The target was an EfeO-type cupredoxin-like domain-containing protein, and the binder was a nanobody of 121 residues.

Target sequence, possibly one domain of the protein: MIQKMLWIALAAIALLAGNALAQNSGTVTIALAARNSAFDRETITVPAGARVIIHFENRDRIPHNVSVYENGRAVKVIYYGRIINGLQDVQYEFTAPAQPGTHFFRCDLHPRGMIGDFVVE

Starting nanobody: QVQLQESGGGLEQPGGSLRLSCATSGVNLNDYLMGWYRQAPGKQRELVATFVIFGNIFYADFVEGRFTISRDNAKNTVYLQMNGLRPEDTAVYYCHAESQFLDDDDDGDYWGQGTQVTVSS

Predicted structure:
């Protein structure tokens, strides 16, 4: 069963205010935080093929991570982020898919409650 | 229908060992976040060890290499081998399963009844 529960993420997006993008010869730096078992953004947008750096801050006392999957079925992984303990931060680094598409990120310890869209443009 | 049944708890001396078992039915172990939590009197339930997707394993810091999670897919059973037991390991240990996929029918959050582990001082 694929993409059944399609949230309709209508919001086009603050271009500049995204802070999700830093133009640098194909490198994008993303700030992402977890607090109260929720990410501080619902969408990450990156250019196709970009080198992605996610600076992840865990502001909870329980462990979290960030992993990126092809879709919500989580059968094909784009990137596994290592799980970090509470009140720590980490940099994750990977190459975004070469093809535009809408993908999925989550905390693997909270796979149904801590999720968001990972959009490749 | 998903069912989880723990066994193997009991009374042990400091430094001793116990092996907890979680017999499962109605789950494919590869599709679920499967692991162990514990709850001591007056404390919140806390993660001890869990399998995550693709065979990765997380252990809480307090485990300090003393516990090992494993599974037998043919028997649909998850284990927690507990060595070097300490009085602070005294708690009810719960088997936990959570679906790692977004789907429309399975809420994906299941708990066993728990098995008591008591380590005397």
């Amino acid at each position: 069963m694929i993409q059944k529960m399609l949230w309709i993420a209508l919001a086009a997006i603050a271009l500049l205010a995204g802070n999700a993008l830093a133009q640098n010869s194909g490198t994008v730096t993303i700030a992402l935080a977890a607090r109260n078992s929720a990410f501080d953004r619902e969408t990450i947008t990156v250019p196709a093929g970009a080198r992605v750096i996610i600076h992840f801050e865990n502001r909870d006392r329980i462990p979290h991570n960030v992993s990126v999957y092809e879709n919500g079925r989580a059968v094909k992984v784009i990137y596994y982020g290592r799980i970090i303990n509470g009140l720590q931060d980490v940099q994750y680094e990977f190459t975004a898919p070469a093809q535009p598409g809408t993908h999925f990120f989550r905390c693997d310890l909270h796979p149904r409650g801590m999720i968001g869209d990972f959009v490749v443009e | 229908q998903v069912q989880l049944q723990e066994s193997g708890g009991g009374l042990e001396q400091p430094g001793g060992s116990l092996r907890l078992s979680c017999a499962t039915s109605g789950v494919n172990l590869n599709d679920y976040l499967m692991g162990w939590y514990r709850q001591a009197p007056g404390k919140q339930r806390e993660l001890v060890a869990t399998f995550v997707i693709f065979g990765n394993i997380f252990y809480a810091d307090f485990v300090e290499g003393r516990f090992t999670i494993s599974r037998d897919n043919a028997k649909n059973t998850v284990y927690l081998q507990m060595n070097g037991l300490r009085p602070e390991d005294t708690a009810v240990y719960y088997c936990h399963a959570e679906s790692q996929f977004l789907d429309d029918d399975d809420d994906g959050d299941y708990w066993g009844q728990g098995t008591q582990v008591t380590v005397s001082s």

The site consisted mostly of target loops, around P63, G72 to V77, I83 to N85 and D108 to R112, with neighbouring strands supplying residues such as Y69, F104 and R106. The nanobody met it mainly through its CDR2 and CDR3 loops. Residues are numbered sequentially along each chain, without an antibody scheme. All structures and outcomes were computed, and none was measured in the laboratory. Each step was compared with the working design, the best up to that point.

## Step 1: Positions 53 and 102

The binder received I to G at position 53 and L to A at position 102. I53 had rested against target Y69 and A74, while L102 had touched target G72, F104 and I115 and shared a backbone hydrogen bond with G72. The predicted effect was negative. G53 made no lasting contact and A102 kept only F104, so lost packing was the likely cost. The starting design was retained.

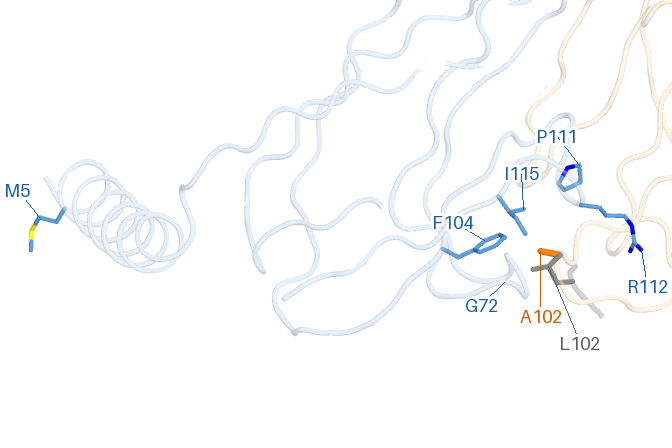
L to A at position 102 near target G72, F104 and I115, with the old side chain gray, the new one orange and target residues blue. These views use one predicted model apiece and draw its polar contacts as dashes; a bond that most other predictions lack is treated as absent in the text.

## Step 2: Position 102

The same leucine, beside target G72, F104 and I115, was changed alone: L to D at position 102. This had a negative predicted effect and was discarded. Aspartate found no stable partner, and binder F101 lost its backbone hydrogen bond to target R112. A charged carboxylate probably suited this largely nonpolar patch poorly.

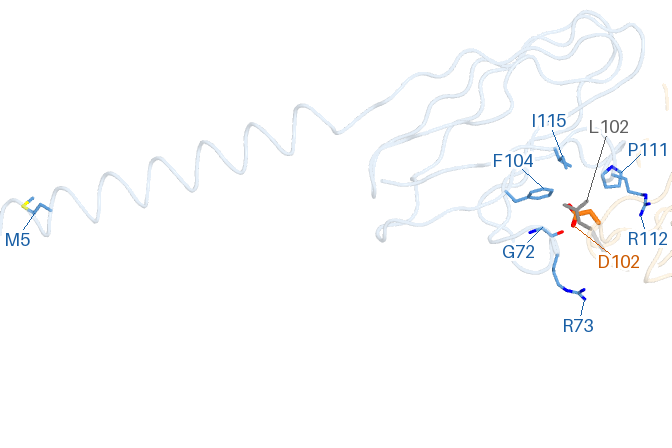
L to D at position 102, with target G72, F104 and I115.

## Step 3: Positions 58, 101 and 104

This step combined F to L at position 58, F to V at position 101 and D to G at position 104. Binder F58 had lain against target P63 and I83, F101 had engaged target R73 and R112, and binder D104 had no regular partner. The predicted effect was strongly negative, and all three were dropped. The variant could not be placed reliably on the target. Losing two aromatic rings was a plausible but unconfirmed cause.

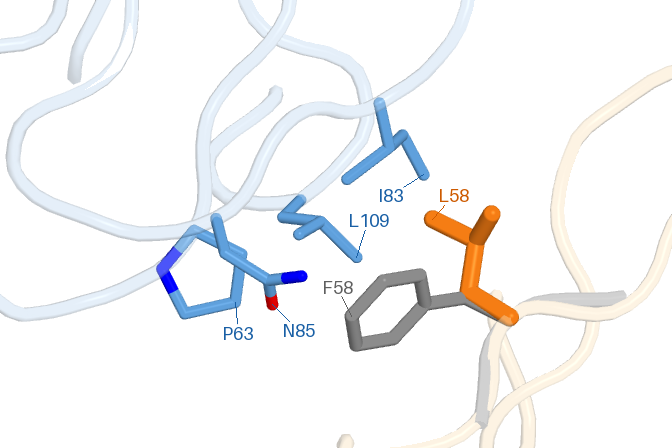
F to L at position 58, overlaid on the earlier pose beside target P63 and I83.

## Step 4: Positions 54, 58 and 108

The mutations were F to L at position 54, F to W at position 58 and G to L at position 108. F54 had covered target Y69, V75 and V77, F58 had met target P63 and I83, and binder G108 had no lasting contact. Their predicted effect was negative, so none was kept. W58 retained both partners and L108 gained none, but L54 reached only V77, suggesting that the smaller side chain covered too little surface.

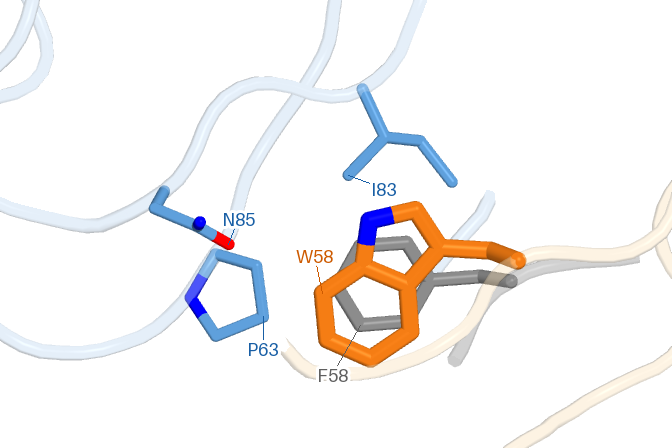
F to W at position 58, with target P63, I83 and N85.

## Step 5: Position 103

D to W at position 103 replaced a residue that only grazed target R73. The predicted effect was neutral, and the working design stayed unchanged. Tryptophan lay against R73, as aromatic rings often do with arginine, but binder L102 lost its backbone bond with target G72. Gains and losses may have cancelled.

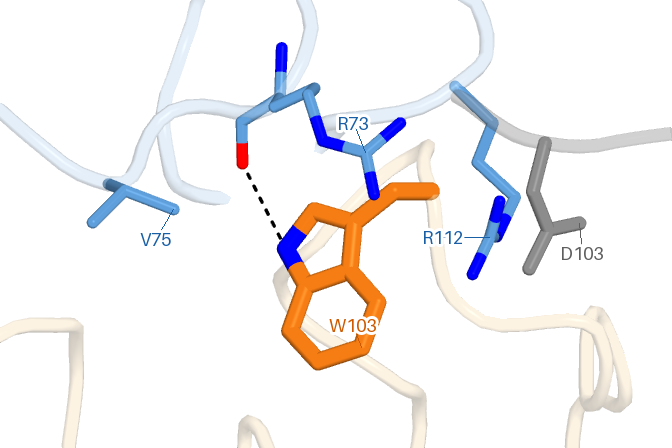
D to W at position 103, near target R73, V75 and R112.

## Step 6: Positions 33 and 108

L to T at position 33 accompanied G to D at position 108. L33, in CDR1, had leaned on target L109, whereas the glycine had no steady partner. The pair was set aside because its predicted effect was negative. T33 merely brushed target D108, and the binder's new aspartate stayed unengaged. Threonine perhaps gave up a contact without supplying a useful replacement.

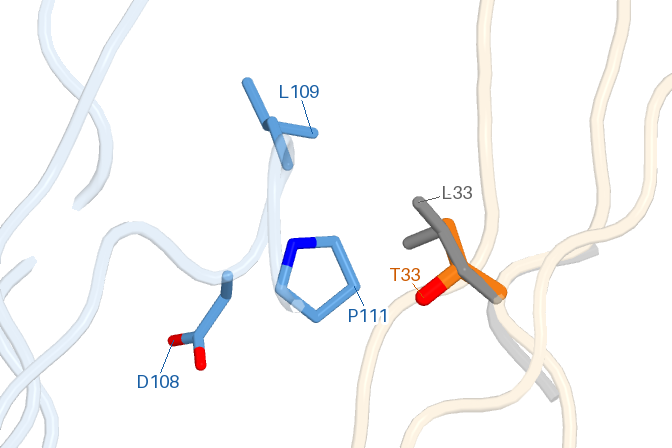
L to T at position 33, beside target D108, L109 and P111.

## Step 7: Positions 99 and 102

S to Y at position 99 was paired with L to N at position 102. The serine had lightly touched target P111 and R112, and the leucine still sat against target G72, F104 and I115. The predicted effect was positive, and both entered the working design.

Y99 remained peripheral. N102 contacted target R73, A74 and F104, paired its backbone with that of R73, and hydrogen bonded to target R106 and the backbone of P111. Binder F58 and D61 also gained contacts at target N85, although L33, I53 and F101 each lost one. Unlike aspartate, asparagine has a neutral side chain that both donates and accepts hydrogen bonds, which may explain its fit, though neither mutation was tested alone.

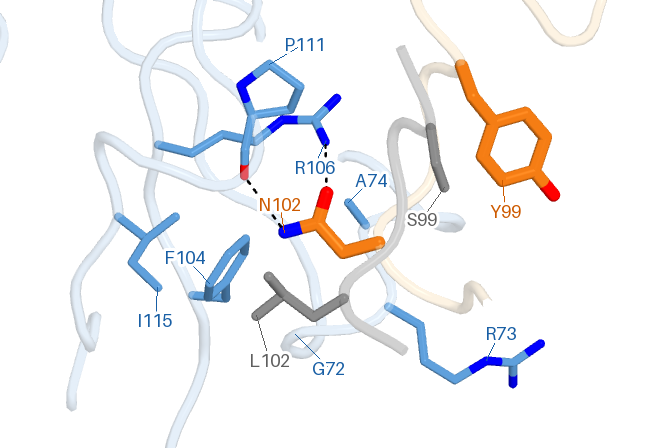
L to N at position 102 and S to Y at position 99, with target R73, F104, R106 and P111.

## Step 8: Positions 53, 58 and 100

Next came I to L at position 53, F to S at position 58 and Q to W at position 100. I53 now rested on target Y80, F58 touched target P63, I83 and N85, and the backbone of Q100 bonded to target R106. A strongly negative predicted effect excluded the set. No dependable binding arrangement emerged, so contacts could not explain it. As in step 3, the ring at position 58 had been removed alongside other changes.

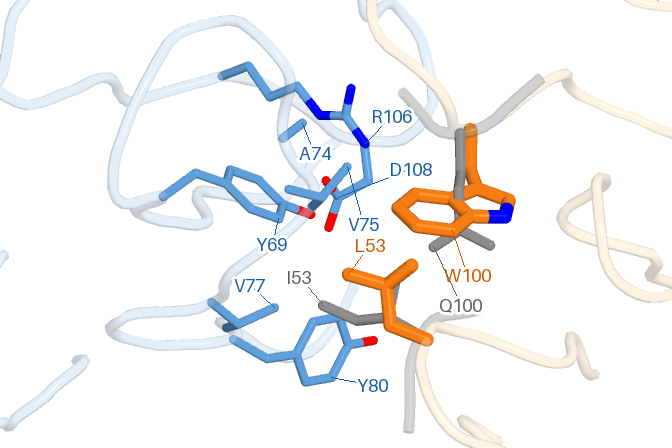
Q to W at position 100 and I to L at position 53, near target Y69, Y80 and R106.

## Step 9: Positions 56 and 99

The mutations were N to G at position 56 and Y to H at position 99. N56 had lain against target Y80, while Y99 only skimmed target P111 and R112. Here the predicted effect was negative, and neither was carried forward. Neither new residue held a contact, and binder V52 left target I83. A new salt bridge from binder D106 to target R112 apparently failed to offset the lost packing.

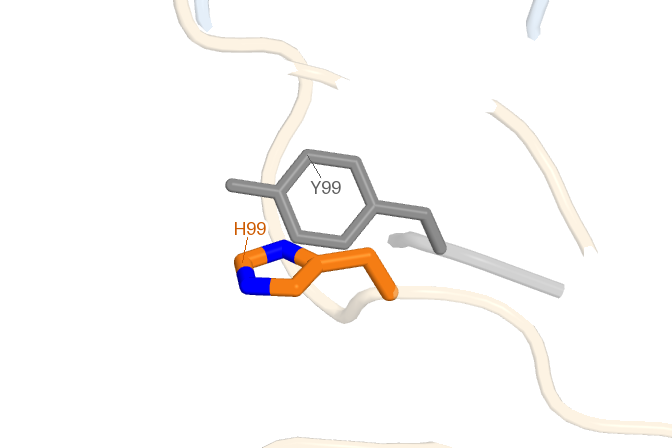
Y to H at position 99, with no target residue near enough to be drawn.

## Step 10: Positions 53 and 98

I to N at position 53 came with E to Y at position 98. I53 had contacted target Y80, and E98 had touched target P111 and formed a salt bridge with R112. The predicted effect proved negative, leaving the working design intact. N53 hydrogen bonded to target Y69 and the A74 backbone, and Y98 spread over target H110, P111 and R112. However, binder V52, F58 and D61 lost contacts at target I83 and N85, so local gains may have disturbed the fit elsewhere.

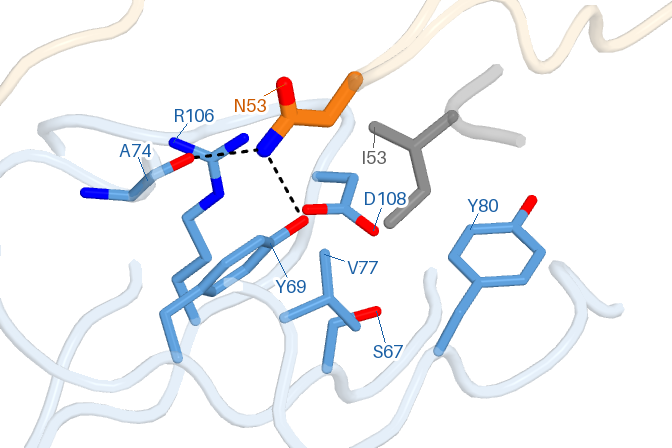
I to N at position 53, with target Y69, A74 and Y80.

## Step 11: Position 98

E to Q at position 98 neutralized the glutamate that touched target P111 and paired with R112. Its predicted effect was positive, and glutamine was adopted. Q98 kept P111 but lost the salt bridge, and another between binder D103 and target R73 also disappeared. The contacts did not explain the gain. Possibly a neutral amide cost less to withdraw from water than a carboxylate.

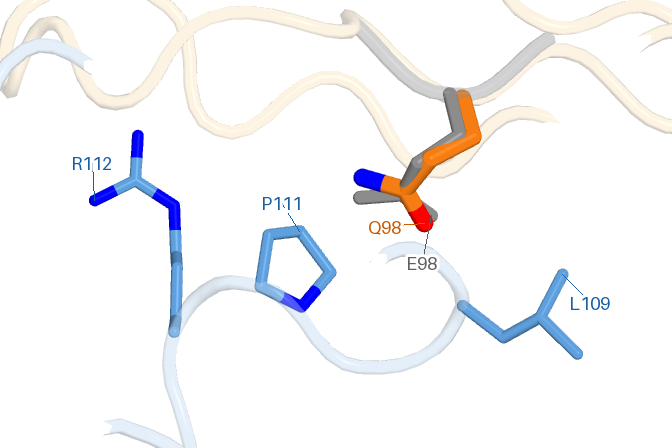
E to Q at position 98, beside target L109, P111 and R112.

## Step 12: Positions 101 and 103

This step joined F to L at position 101 with D to Q at position 103. F101 had rested on target V75, and the D103 backbone had bonded to target R112. Together they had a negative predicted effect and were rejected. L101 still reached V75, but Q103 disengaged, and binder N102 exchanged its bond to the target backbone at P111 for one at G72. CDR3 may have settled less favorably.

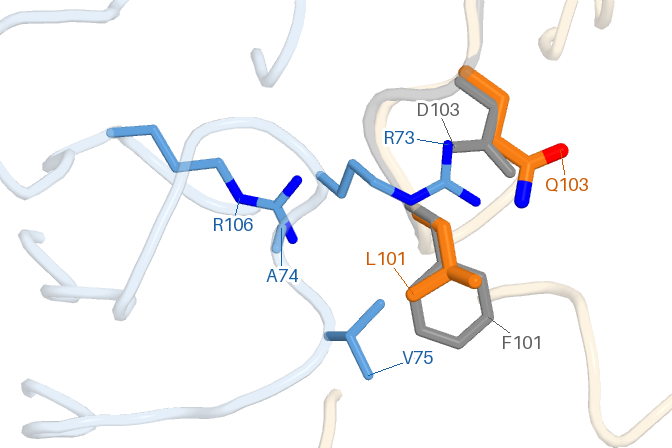
F to L at position 101 and D to Q at position 103, near target R73, V75 and R106.

## Step 13: Positions 58 and 98

F to W at position 58 was combined with Q to M at position 98. The phenylalanine had touched target P63, I83 and N85, and the glutamine target P111. The predicted effect was negative, so both old residues stayed. W58 kept P63 and I83 and hydrogen bonded to N85, while M98 added target L109. Binder D61, however, lost bonds to target N85 and Q88, perhaps because the larger ring shifted the nearby framework.

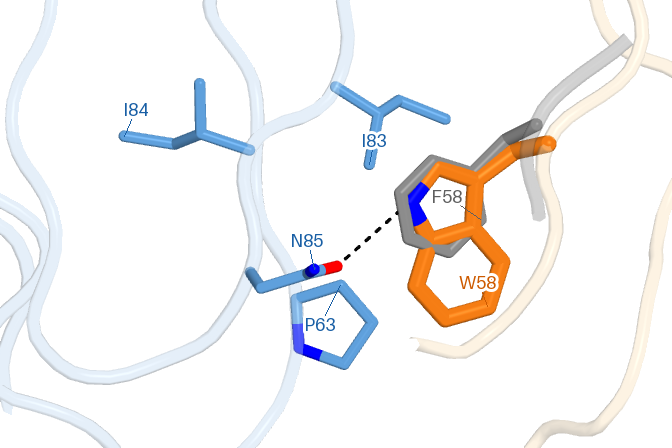
F to W at position 58, with target P63, I83, I84 and N85.

## Step 14: Positions 29, 33 and 53

The binder received L to F at position 29, L to Q at position 33 and I to V at position 53. L29 had no persistent contact, L33 now only grazed target D108, and I53 touched target V77 and Y80. With a positive predicted effect, all three joined the working design. F29 stayed unengaged, V53 kept Y80, and Q33 hydrogen bonded to the backbone of target D108. Glutamine's longer reach than threonine offered a plausible reason, but the three contributions were not separated.

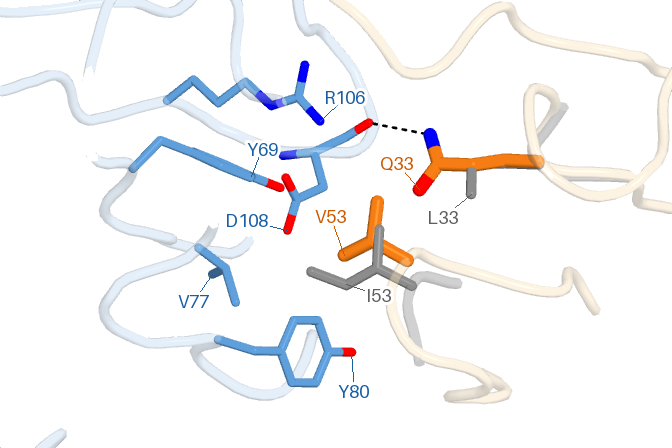
I to V at position 53 and L to Q at position 33, near target V77, Y80 and D108.

## Step 15: Position 98

Q to K at position 98 put a positive charge where glutamine met target P111. The predicted effect was negligible, and glutamine remained. Lysine touched target L109 and P111 and bonded to the L109 backbone, while binder D107 parted from target R112. The cost of partly burying a charge may have balanced the added contacts.

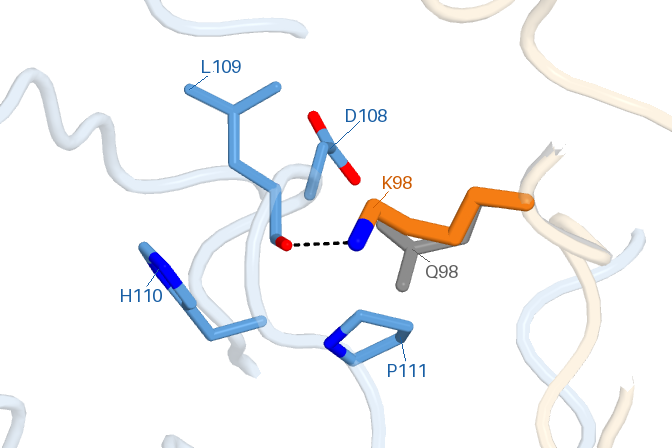
Q to K at position 98, beside target L109, H110 and P111.

## Step 16: Positions 101 and 102

F to H at position 101 accompanied N to Y at position 102. F101 had engaged target V75 and R112, and N102 had hydrogen bonded to target R73, R106 and P111. The predicted effect came out negative, and the pair was dropped. H101 moved to R73, while Y102 took up the original leucine's contacts with target G72, F104 and I115. Losing the asparagine's network, along with several contacts at target N85, probably contributed.

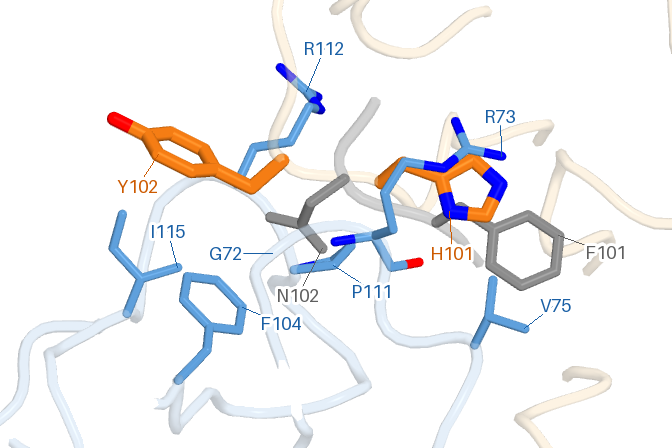
N to Y at position 102 and F to H at position 101, with target G72, R73, F104 and I115.

## The resulting design

The best design came from step 14 and carried F29, Q33, V53, Q98, Y99 and N102. Relative to the start, their combined predicted effect was strongly positive, and the interface was modelled with confidence.

Final nanobody: QVQLQESGGGLEQPGGSLRLSCATSGVNFNDYQMGWYRQAPGKQRELVATFVVFGNIFYADFVEGRFTISRDNAKNTVYLQMNGLRPEDTAVYYCHAQYQFNDDDDDGDYWGQGTQVTVSS

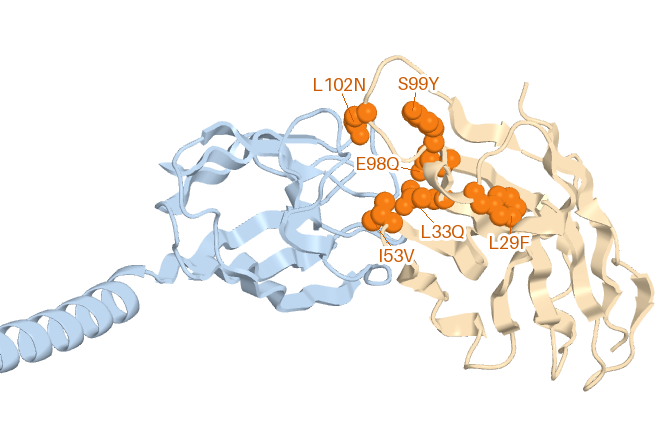
The whole final complex, with the target pale blue, the binder pale orange and side chains that differ from the start as orange spheres.

The predictions favored neutral amides facing the target's D108 to R112 loop: asparagine at binder position 102, linking target R73, R106 and P111, and glutamine at positions 98 and 33. Only the gain at 98 was isolated by a single mutation. They also favored a largely hydrophobic CDR2, with F58 on target P63 and I83, F54 on V77, V52 on I83, and V53 and N56 on Y80. Binder F101 on target V75, and framework D61 bonded to target N85 and Q88, supported this arrangement.

The predictions disfavored acidic side chains at binder positions 98 and 102, as well as combinations that replaced phenylalanine at 54, 58 or 101 or put glycine at 53 or 56. Extra contacts alone were a poor guide to predicted binding, particularly when they came at the expense of those around target N85.